Designing a Minibinder Against EngB

The target was the probable GTP-binding protein EngB from an Erysipelotrichaceae bacterium.

Target sequence: MINFANAAFVKSATKLSEIPSLAMGEVLLVGKSNVGKSTFINNITNKKKLAYTSSKPGHTQLLNYYNIDNKFYMVDAPGYGYASKGVDLDALFGKMMDEYFKNPRLKLVVVLLDSRRELGENDVEIINYLHDQKIPLLILFTKCDKINQKEKAALLKHIKEVGVDDDYFFVSSLSKINIDKVKGYIENIVK

Starting binder sequence: MSLSFLFSVWRSFMDYMKKEGKEDYKLLFKFMRAFRKEYRKKGGKDSEKIKKKYMKKFKKALKK

Predicted complex (target, then binder):
């Protein structure tokens, strides 16, 4: 059983040549800016500030590596869907991902989606890309404390209409709902 | 296949749709799905040619 609370930041990487030398499986976290990715990292590791959202200037695209119990790396990708007139941050994200997905250590991509919103074009494209590359993925609908059962049903109908039929869990920033199920899902893939 | 290229194609279709003042996301998703299917079938080859083909079709469909 993996102890997710035994978690520590290792390093940031901008490319594959910079990833940690100790070879372990990797679980990549992707999602729009402000989807709650840092909150999820802190919740699943039971840490207050392991992941911090404002540590670097807005144009620096970094993969942040967290060692989980010396069993696998949780890797935090830059947020996408950021509106910037001076810099196309989505193009930078895509370029980084084009290289990262060549990484043989990658075991799972966790796609975080805000449960209050419909999927954007980038969300759909990332999911389709993972399908085409046959990369395993798990969907996490964040901020589920902010929606009711009718809204959950509508969201599930919407994702089916856009062709998304992947495994999923609803998670919250306010509670540990489904966090143990997410841990079990990850443990089963990285072992 | 290239995720950066796919994102740039989404951007191009979205920018055109918004410039025309016609935010038809169902139509956008339909044409992107068709573009992606051909792009995948060609193994990522002829990417700009396929983009032009589906952009032209999308422009015509958006005008209807």
């Amino acid at each position: 059983m993996i102890n997710f609370a035994n978690a520590a930041f290792v390093k940031s990487a901008t490319k594959l040549s910079e990833i940690p030398s100790l070879a372990m499986g990797e679980v990549l976290l992707v999602g729009k800016s402000n989807v709650g990715k840092s909150t999820f990292i802190n919740n699943i590791t039971n840490k207050k500030k392991l992941a911090y959202t404002s540590s670097k200037p807005g144009h620096t695209q970094l993969l942040n590596y967290y060692n989980i119990d010396n069993k696998f790396y949780m890797v935090d990708a830059p947020g996408y869907g950021y509106a910037s007139k001076g810099v196309d941050l989505d193009a930078l994200f895509g370029k980084m991902m084009d290289e990262y997905f060549k990484n043989p250590r990658l075991k799972l991509v966790v796609v975080l989606l805000d449960s209050r919103r419909e999927l954007g074009e980038n969300d759909v494209e990332i999911i389709n890309y993972l399908h085409d590359q046959k990369i395993p993925l798990l969907i996490l609908f964040t901020k589920c404390d902010k929606i009711n059962q009718k809204e959950k049903a509508a969201l599930l109908k919407h994702i089916k209409e856009v062709g998304v039929d992947d495994d999923y869990f609803f998670v919250s920033s306010l509670s540990k709902i489904n966090i143990d199920k997410v841990k079990g899902y990850i443990e089963n893939i990285v072992k | 296949m290239s995720l950066s290229f796919l994102f740039s194609v989404w951007r191009s279709f979205m920018d055109y749709m918004k410039k025309e003042g016609k935010e038809d996301y169902k139509l956008l998703f339909k044409f992107m799905r068709a573009f992606r299917k051909e792009y995948r079938k060609k193994g990522g080859k002829d990417s700009e040619k396929i983009k032009k083909k589906y952009m032209k079709k999308f422009k015509k469909a958006l005008k209807k």

None of these binders was made or assayed, and every structure and binding effect described is a prediction.

The starting binder served as the initial template, and the first design introduced L3->K + L6->F into its first helix. L3 had rested against the target's G94, M97 and Y129, with its backbone hydrogen-bonded to D98, while L6 had touched the target's E125. The double mutant was less likely to bind, by the model, and could not be placed on the target with confidence. A charge on a largely nonpolar patch may have been costly, although the two mutations could not be judged separately.

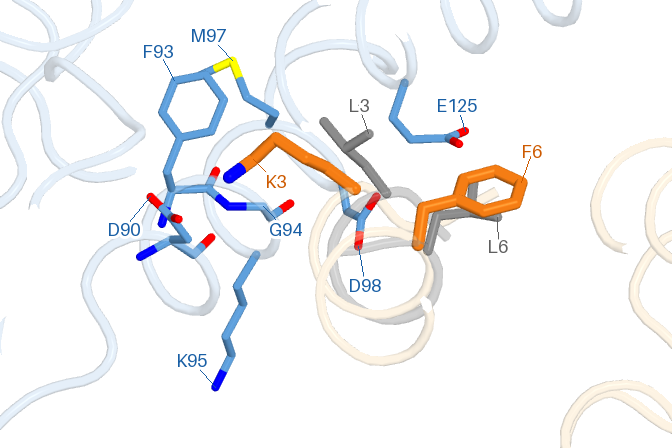
L3->K + L6->F laid onto the template's pose near target G94, M97, D98 and E125, with old side chains gray, new ones orange and target residues blue. These views use one predicted model apiece and draw its polar contacts as dashes; the text follows the consensus of the predictions, so the two can differ.

The second design, L3->Y, changed only the leucine lying on target G94, M97 and Y129. Predicted affinity fell, and again no reliable pose emerged. Tyrosine is uncharged, so the result suggested that shape mattered here too: a rigid ring may not fit where a branched aliphatic side chain did.

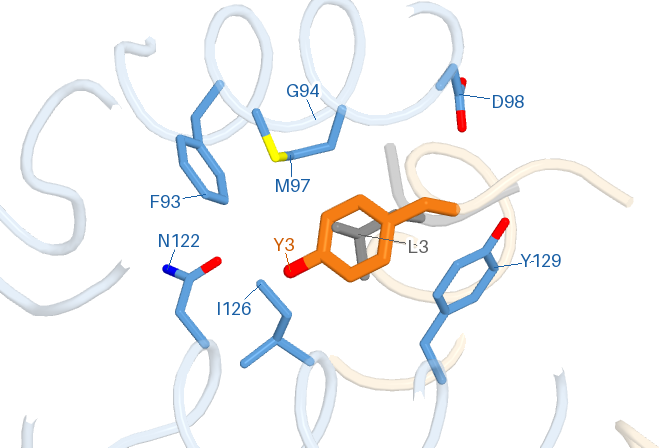
L3->Y, shown with target G94, M97, D98 and Y129.

The third design combined M1->K + F29->V. The binder's N-terminal M1 had touched target D132, and F29, in the second helix, had covered target E121 and V124. The calculation disfavored this pair and left its placement uncertain. Valine may have been too short to replace the ring, but the lysine could also have been responsible.

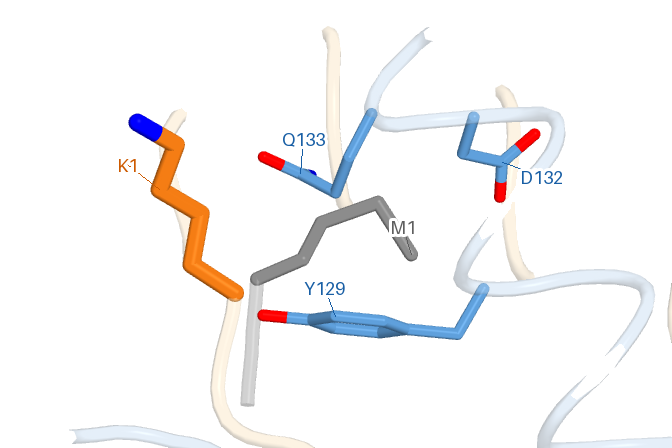
M1->K, shown with target Y129, D132 and Q133.

In the fourth design, F7->R replaced a first-helix ring that lay among target D90, F93, N122, E125 and I126. Predicted affinity was essentially unchanged, so the template was retained. The binder, however, adopted a different pose, in which R7 touched target V124 and V162 and hydrogen-bonded to N128 and the backbone of G163. The tie therefore gave no evidence that arginine could fill the phenylalanine's site.

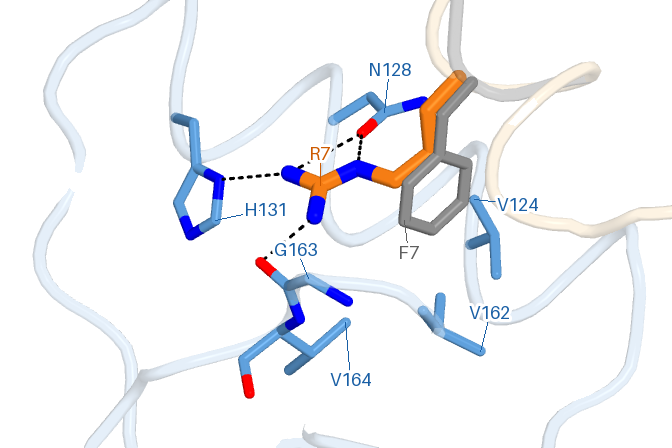
F7->R, with the old binder laid onto the new pose beside target V124, N128, V162 and G163.

The fifth design carried R36->Q in the second helix, where the arginine had formed a salt bridge with target E125 and leaned on N128. This variant was predicted to bind more weakly, and its position on the target was unresolved. Glutamine is shorter and neutral, and the loss of the ion pair was a likely cause.

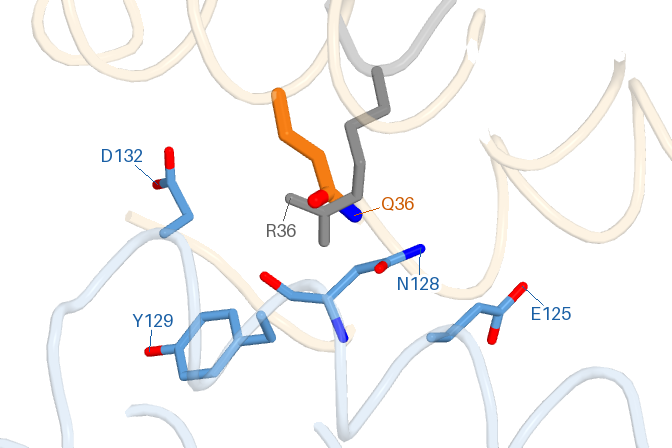
R36->Q, shown with target E125, N128 and D132.

The sixth design made the mutation W10->L in the first helix. The tryptophan had lain across target E121 and E125 and donated a hydrogen bond to E125. Predicted affinity rose sharply, and this design became the template. L10 touched target E121 and N122, and new contacts appeared elsewhere: binder L3 reached target F93, F7 reached G94, and Y25 reached E121. The smaller side chain probably let the helix settle more closely, which was worth more than the lost hydrogen bond.

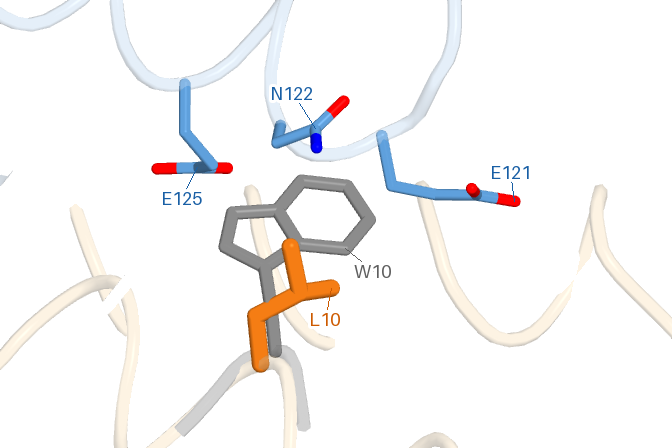
W10->L, shown with target E121, N122 and E125.

The seventh design applied L3->R to this template, in which the leucine nestled among target F93, G94, M97, I126 and Y129. The mutation was predicted to destabilize the complex severely, and no dependable pose was found. Although the target's acidic D98 was close by, the side chain's surroundings were mostly hydrophobic and presumably ill suited to a charged group.

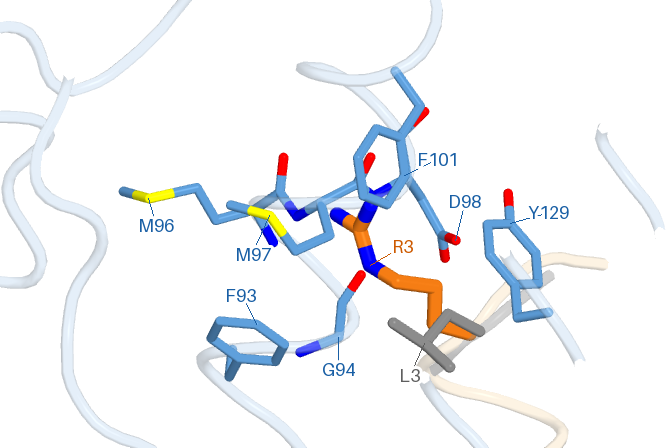
L3->R laid onto the template's pose, with target F93, G94, M97, D98 and Y129.

The eighth design, M32->T, altered a second-helix methionine that rested on target E125. By the model, it was far less likely to bind, and it lacked a well-defined pose. So modest a contact did not readily explain so large an effect. Threonine is short and a poor helix former, and it may also have disturbed the binder's own packing.

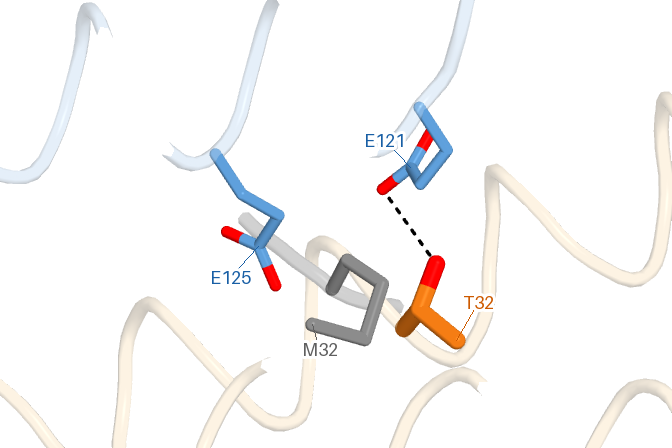
M32->T, shown with target E121 and E125.

The ninth design joined S4->L + Y25->L. Binder S4 had touched target G94 and K95 and hydrogen-bonded to D98 through both side chain and backbone, while Y25, in the second helix, had touched target E121. The calculation favored the pair, which was carried into the template. L4 gave up the side-chain hydrogen bond but kept the backbone one and extended to target A91. L25 still met E121, and binder R40 no longer lay against target D132. Added nonpolar contact may have helped, but neither mutation could be credited alone.

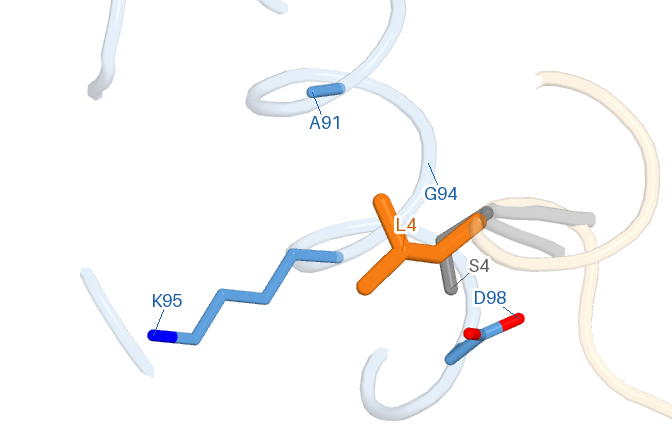
S4->L, shown with target A91, G94, K95 and D98.

The tenth design introduced L10->F, at a leucine then in contact with target E121, N122 and E125. It was predicted to bind much more weakly and was set aside. F10 kept E121 and E125 but lost N122, and binder M14 and L25 both came away from E121, although L3 gained target I126 and R40 regained D132. Like the original tryptophan, the aromatic ring seemed to prop this part of the binder away from the target.

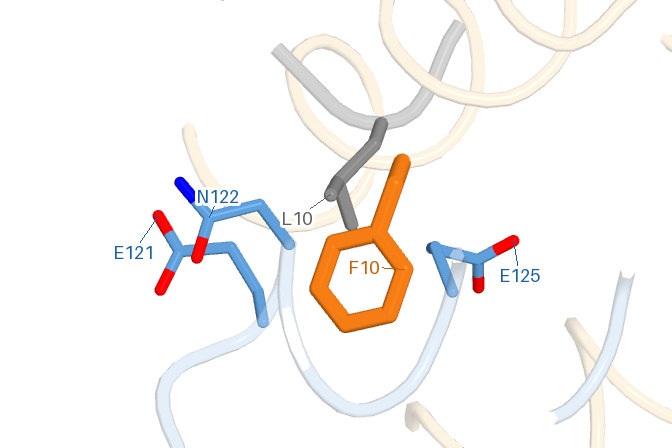
L10->F, shown with target E121, N122 and E125.

The eleventh design paired L28->Y + R36->K in the second helix. L28 had only grazed target E121, whereas R36 had formed salt bridges with target E125 and D132 and touched N128. Predicted affinity dropped. Y28 lay against E121 and hydrogen-bonded to E125, but K36 kept only the bridge to E125. Binder S2 also lost its hydrogen bond to target D98, L4 left G94, and binder E23 came close to the like-charged E121. Lysine's shorter reach or tyrosine's bulk could each have contributed.

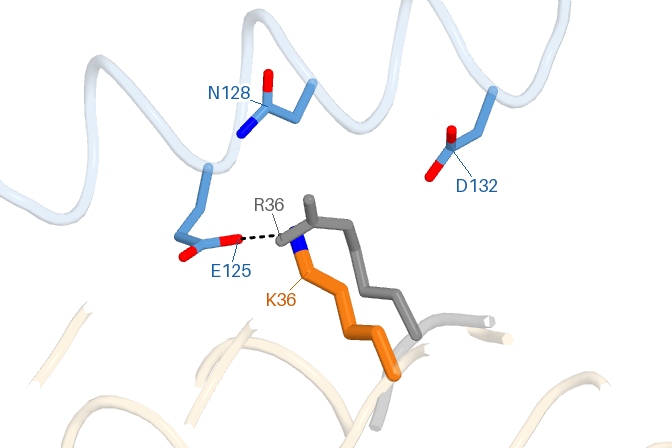
R36->K, shown with target E125, N128 and D132.

In the twelfth design, F29->I replaced the ring covering target E121 and V124. The calculation showed no clear preference, and the template stood. I29 kept V124 and exchanged E121 for V162, while binder L25 also reached V162 and L28 settled against E121. A sizable aliphatic side chain apparently served about as well as an aromatic one beside these target valines.

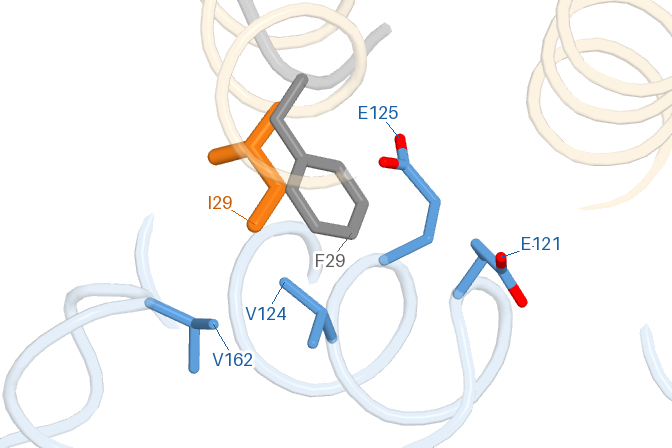
F29->I, shown with target E121, V124 and V162.

The thirteenth design, M14->R, changed a first-helix residue that lay on target E121. Predicted affinity held about level, and the mutation was not kept. Despite its opposite charge, R14 merely brushed E121 and formed no salt bridge, while binder L28 gained contact with E121 and R40 with target D132. A positive charge near an acid evidently did not guarantee a useful pairing.

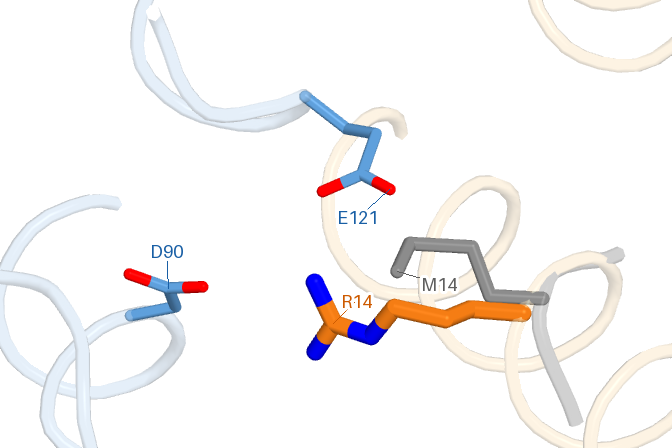
M14->R, shown with target D90 and E121.

The fourteenth design carried L4->Q. The leucine had touched target A91, G94 and K95, with its backbone bonded to D98. This variant was predicted to bind about as tightly as the template, which remained in place. Q4 lost A91 but preserved the other contacts, including the backbone hydrogen bond. The position thus seemed not to require a hydrophobic side chain, which cautioned against attributing the ninth design's gain to that property of L4.

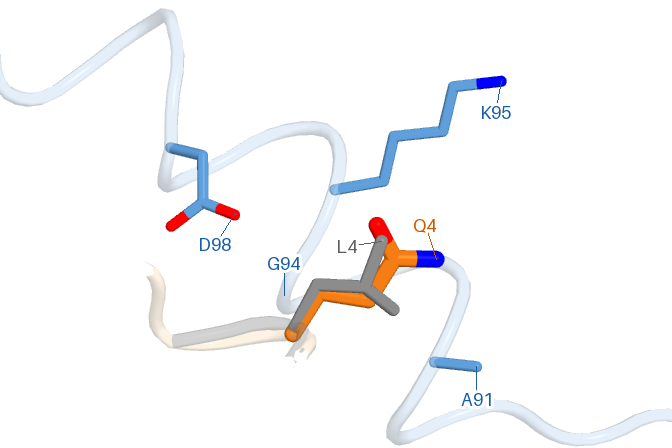
L4->Q, shown with target A91, G94, K95 and D98.

The fifteenth design made the mutation L28->V, at the residue that just skimmed target E121. It was predicted to stabilize the complex and became the template. V28 had no persistent contact with the target. Binder R11 gained a contact with target Y82, and L25 lost its contact with E121. These changes did not clearly explain the gain, though a smaller side chain may have allowed the binder to seat slightly differently.

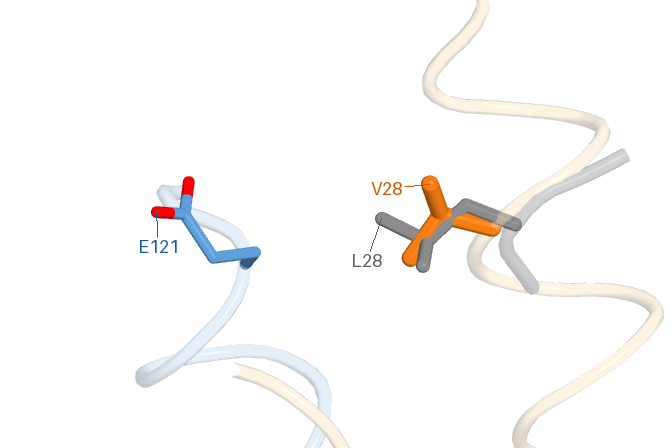
L28->V, shown with target E121.

The sixteenth design, E23->K, reversed the charge of a binder loop residue that made no lasting contact with the target. It was neither favored nor disfavored by the calculation and was not adopted. K23 also stayed clear of the target, probably too far away for its charge to matter.

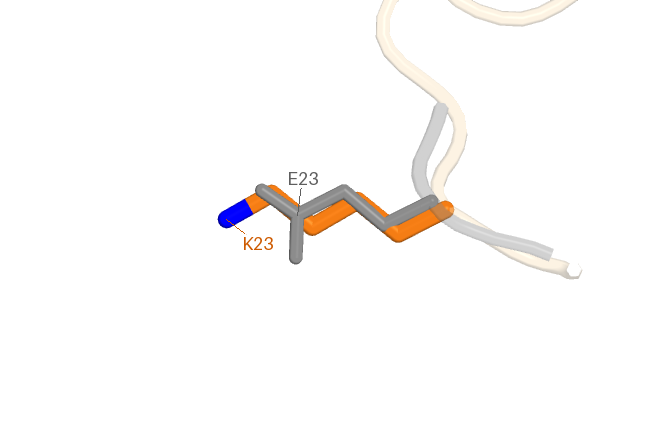
E23->K, with no target residue near enough to be drawn.

The seventeenth design introduced M14->V at the methionine resting on target E121. By the model, it was about as likely to bind as the template, which was left unchanged. V14 maintained the contact with E121. Together with the arginine result, this suggested a tolerant position that contributed little.

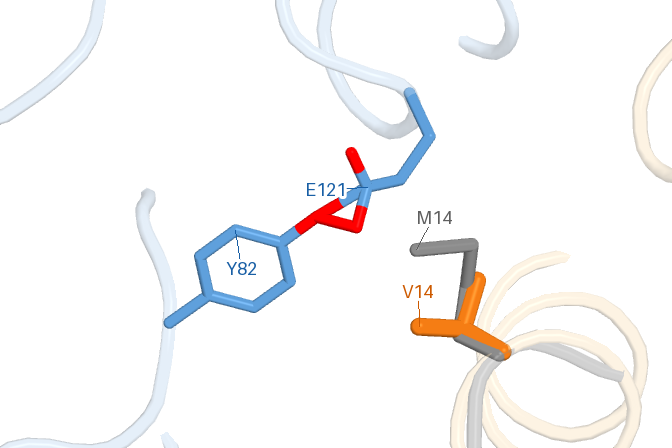
M14->V, shown with target Y82 and E121.

The eighteenth design, L3->G, removed the side chain that lay against target F93, G94, M97 and Y129. Predicted affinity fell steeply, and the binder could no longer be positioned reliably. Glycine would leave the hydrophobic patch uncovered and might loosen the start of the helix that bonded to target D98.

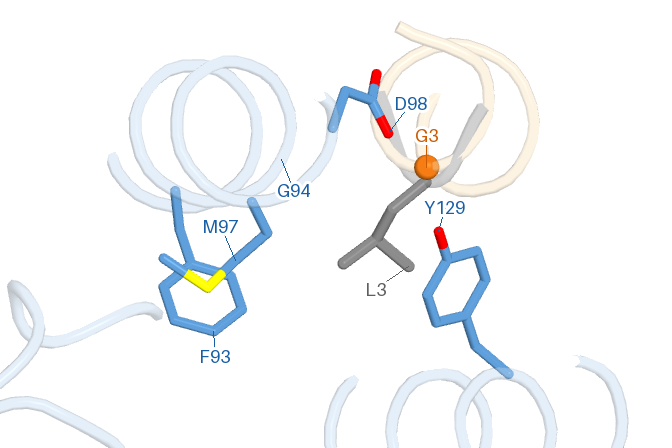
L3->G laid onto the template's pose, with target F93, G94, M97, D98 and Y129.

The best design overall was the fifteenth, which differed from the starting binder by S4->L + W10->L + Y25->L + L28->V. It was predicted to bind far more tightly than the start, with a confidently modelled interface.

Final binder sequence: MSLLFLFSVLRSFMDYMKKEGKEDLKLVFKFMRAFRKEYRKKGGKDSEKIKKKYMKKFKKALKK

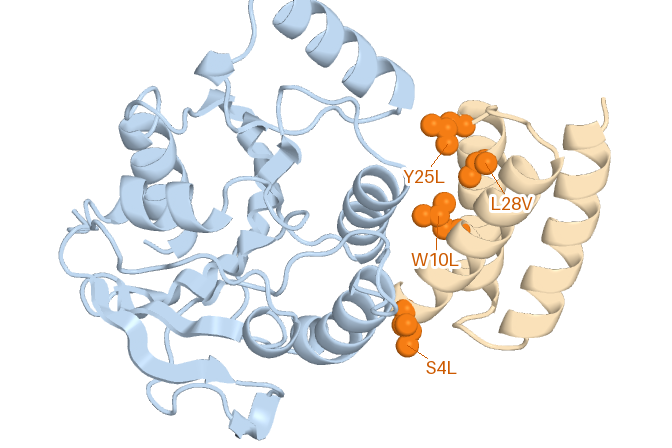
The final complex, with the target pale blue, the binder pale orange and the side chains that differ from the start as orange spheres.

The predictions favored an interface anchored by the binder's first helix. Position 3 called for leucine against target F93, G94, M97 and Y129, and every design with a charged residue, tyrosine or glycine there was disfavored. F7 covered the neighboring surface around target F93 and I126, and arginine in its place changed the pose. Position 10, facing target E121, did much better in the model with leucine than with either aromatic residue tried. Polar contacts flanked these side chains: binder S2 and the backbone of residues 3 and 4 hydrogen-bonded to target D98, and R11 paired with target D88.

In the second helix, the calculations favored keeping methionine at position 32 and arginine at 36, where it bridged target E125 and D132. Position 29 accepted phenylalanine or isoleucine beside target V124 and V162, and position 28 did best with the small valine. Positions 4, 14 and 23 tolerated the alternatives tried in single mutants. Overall, the predictions favored close-fitting hydrophobic side chains with a well-placed arginine beside them, and argued against charge at position 3, aromatic bulk at 10, and shorter replacements at 32 and 36.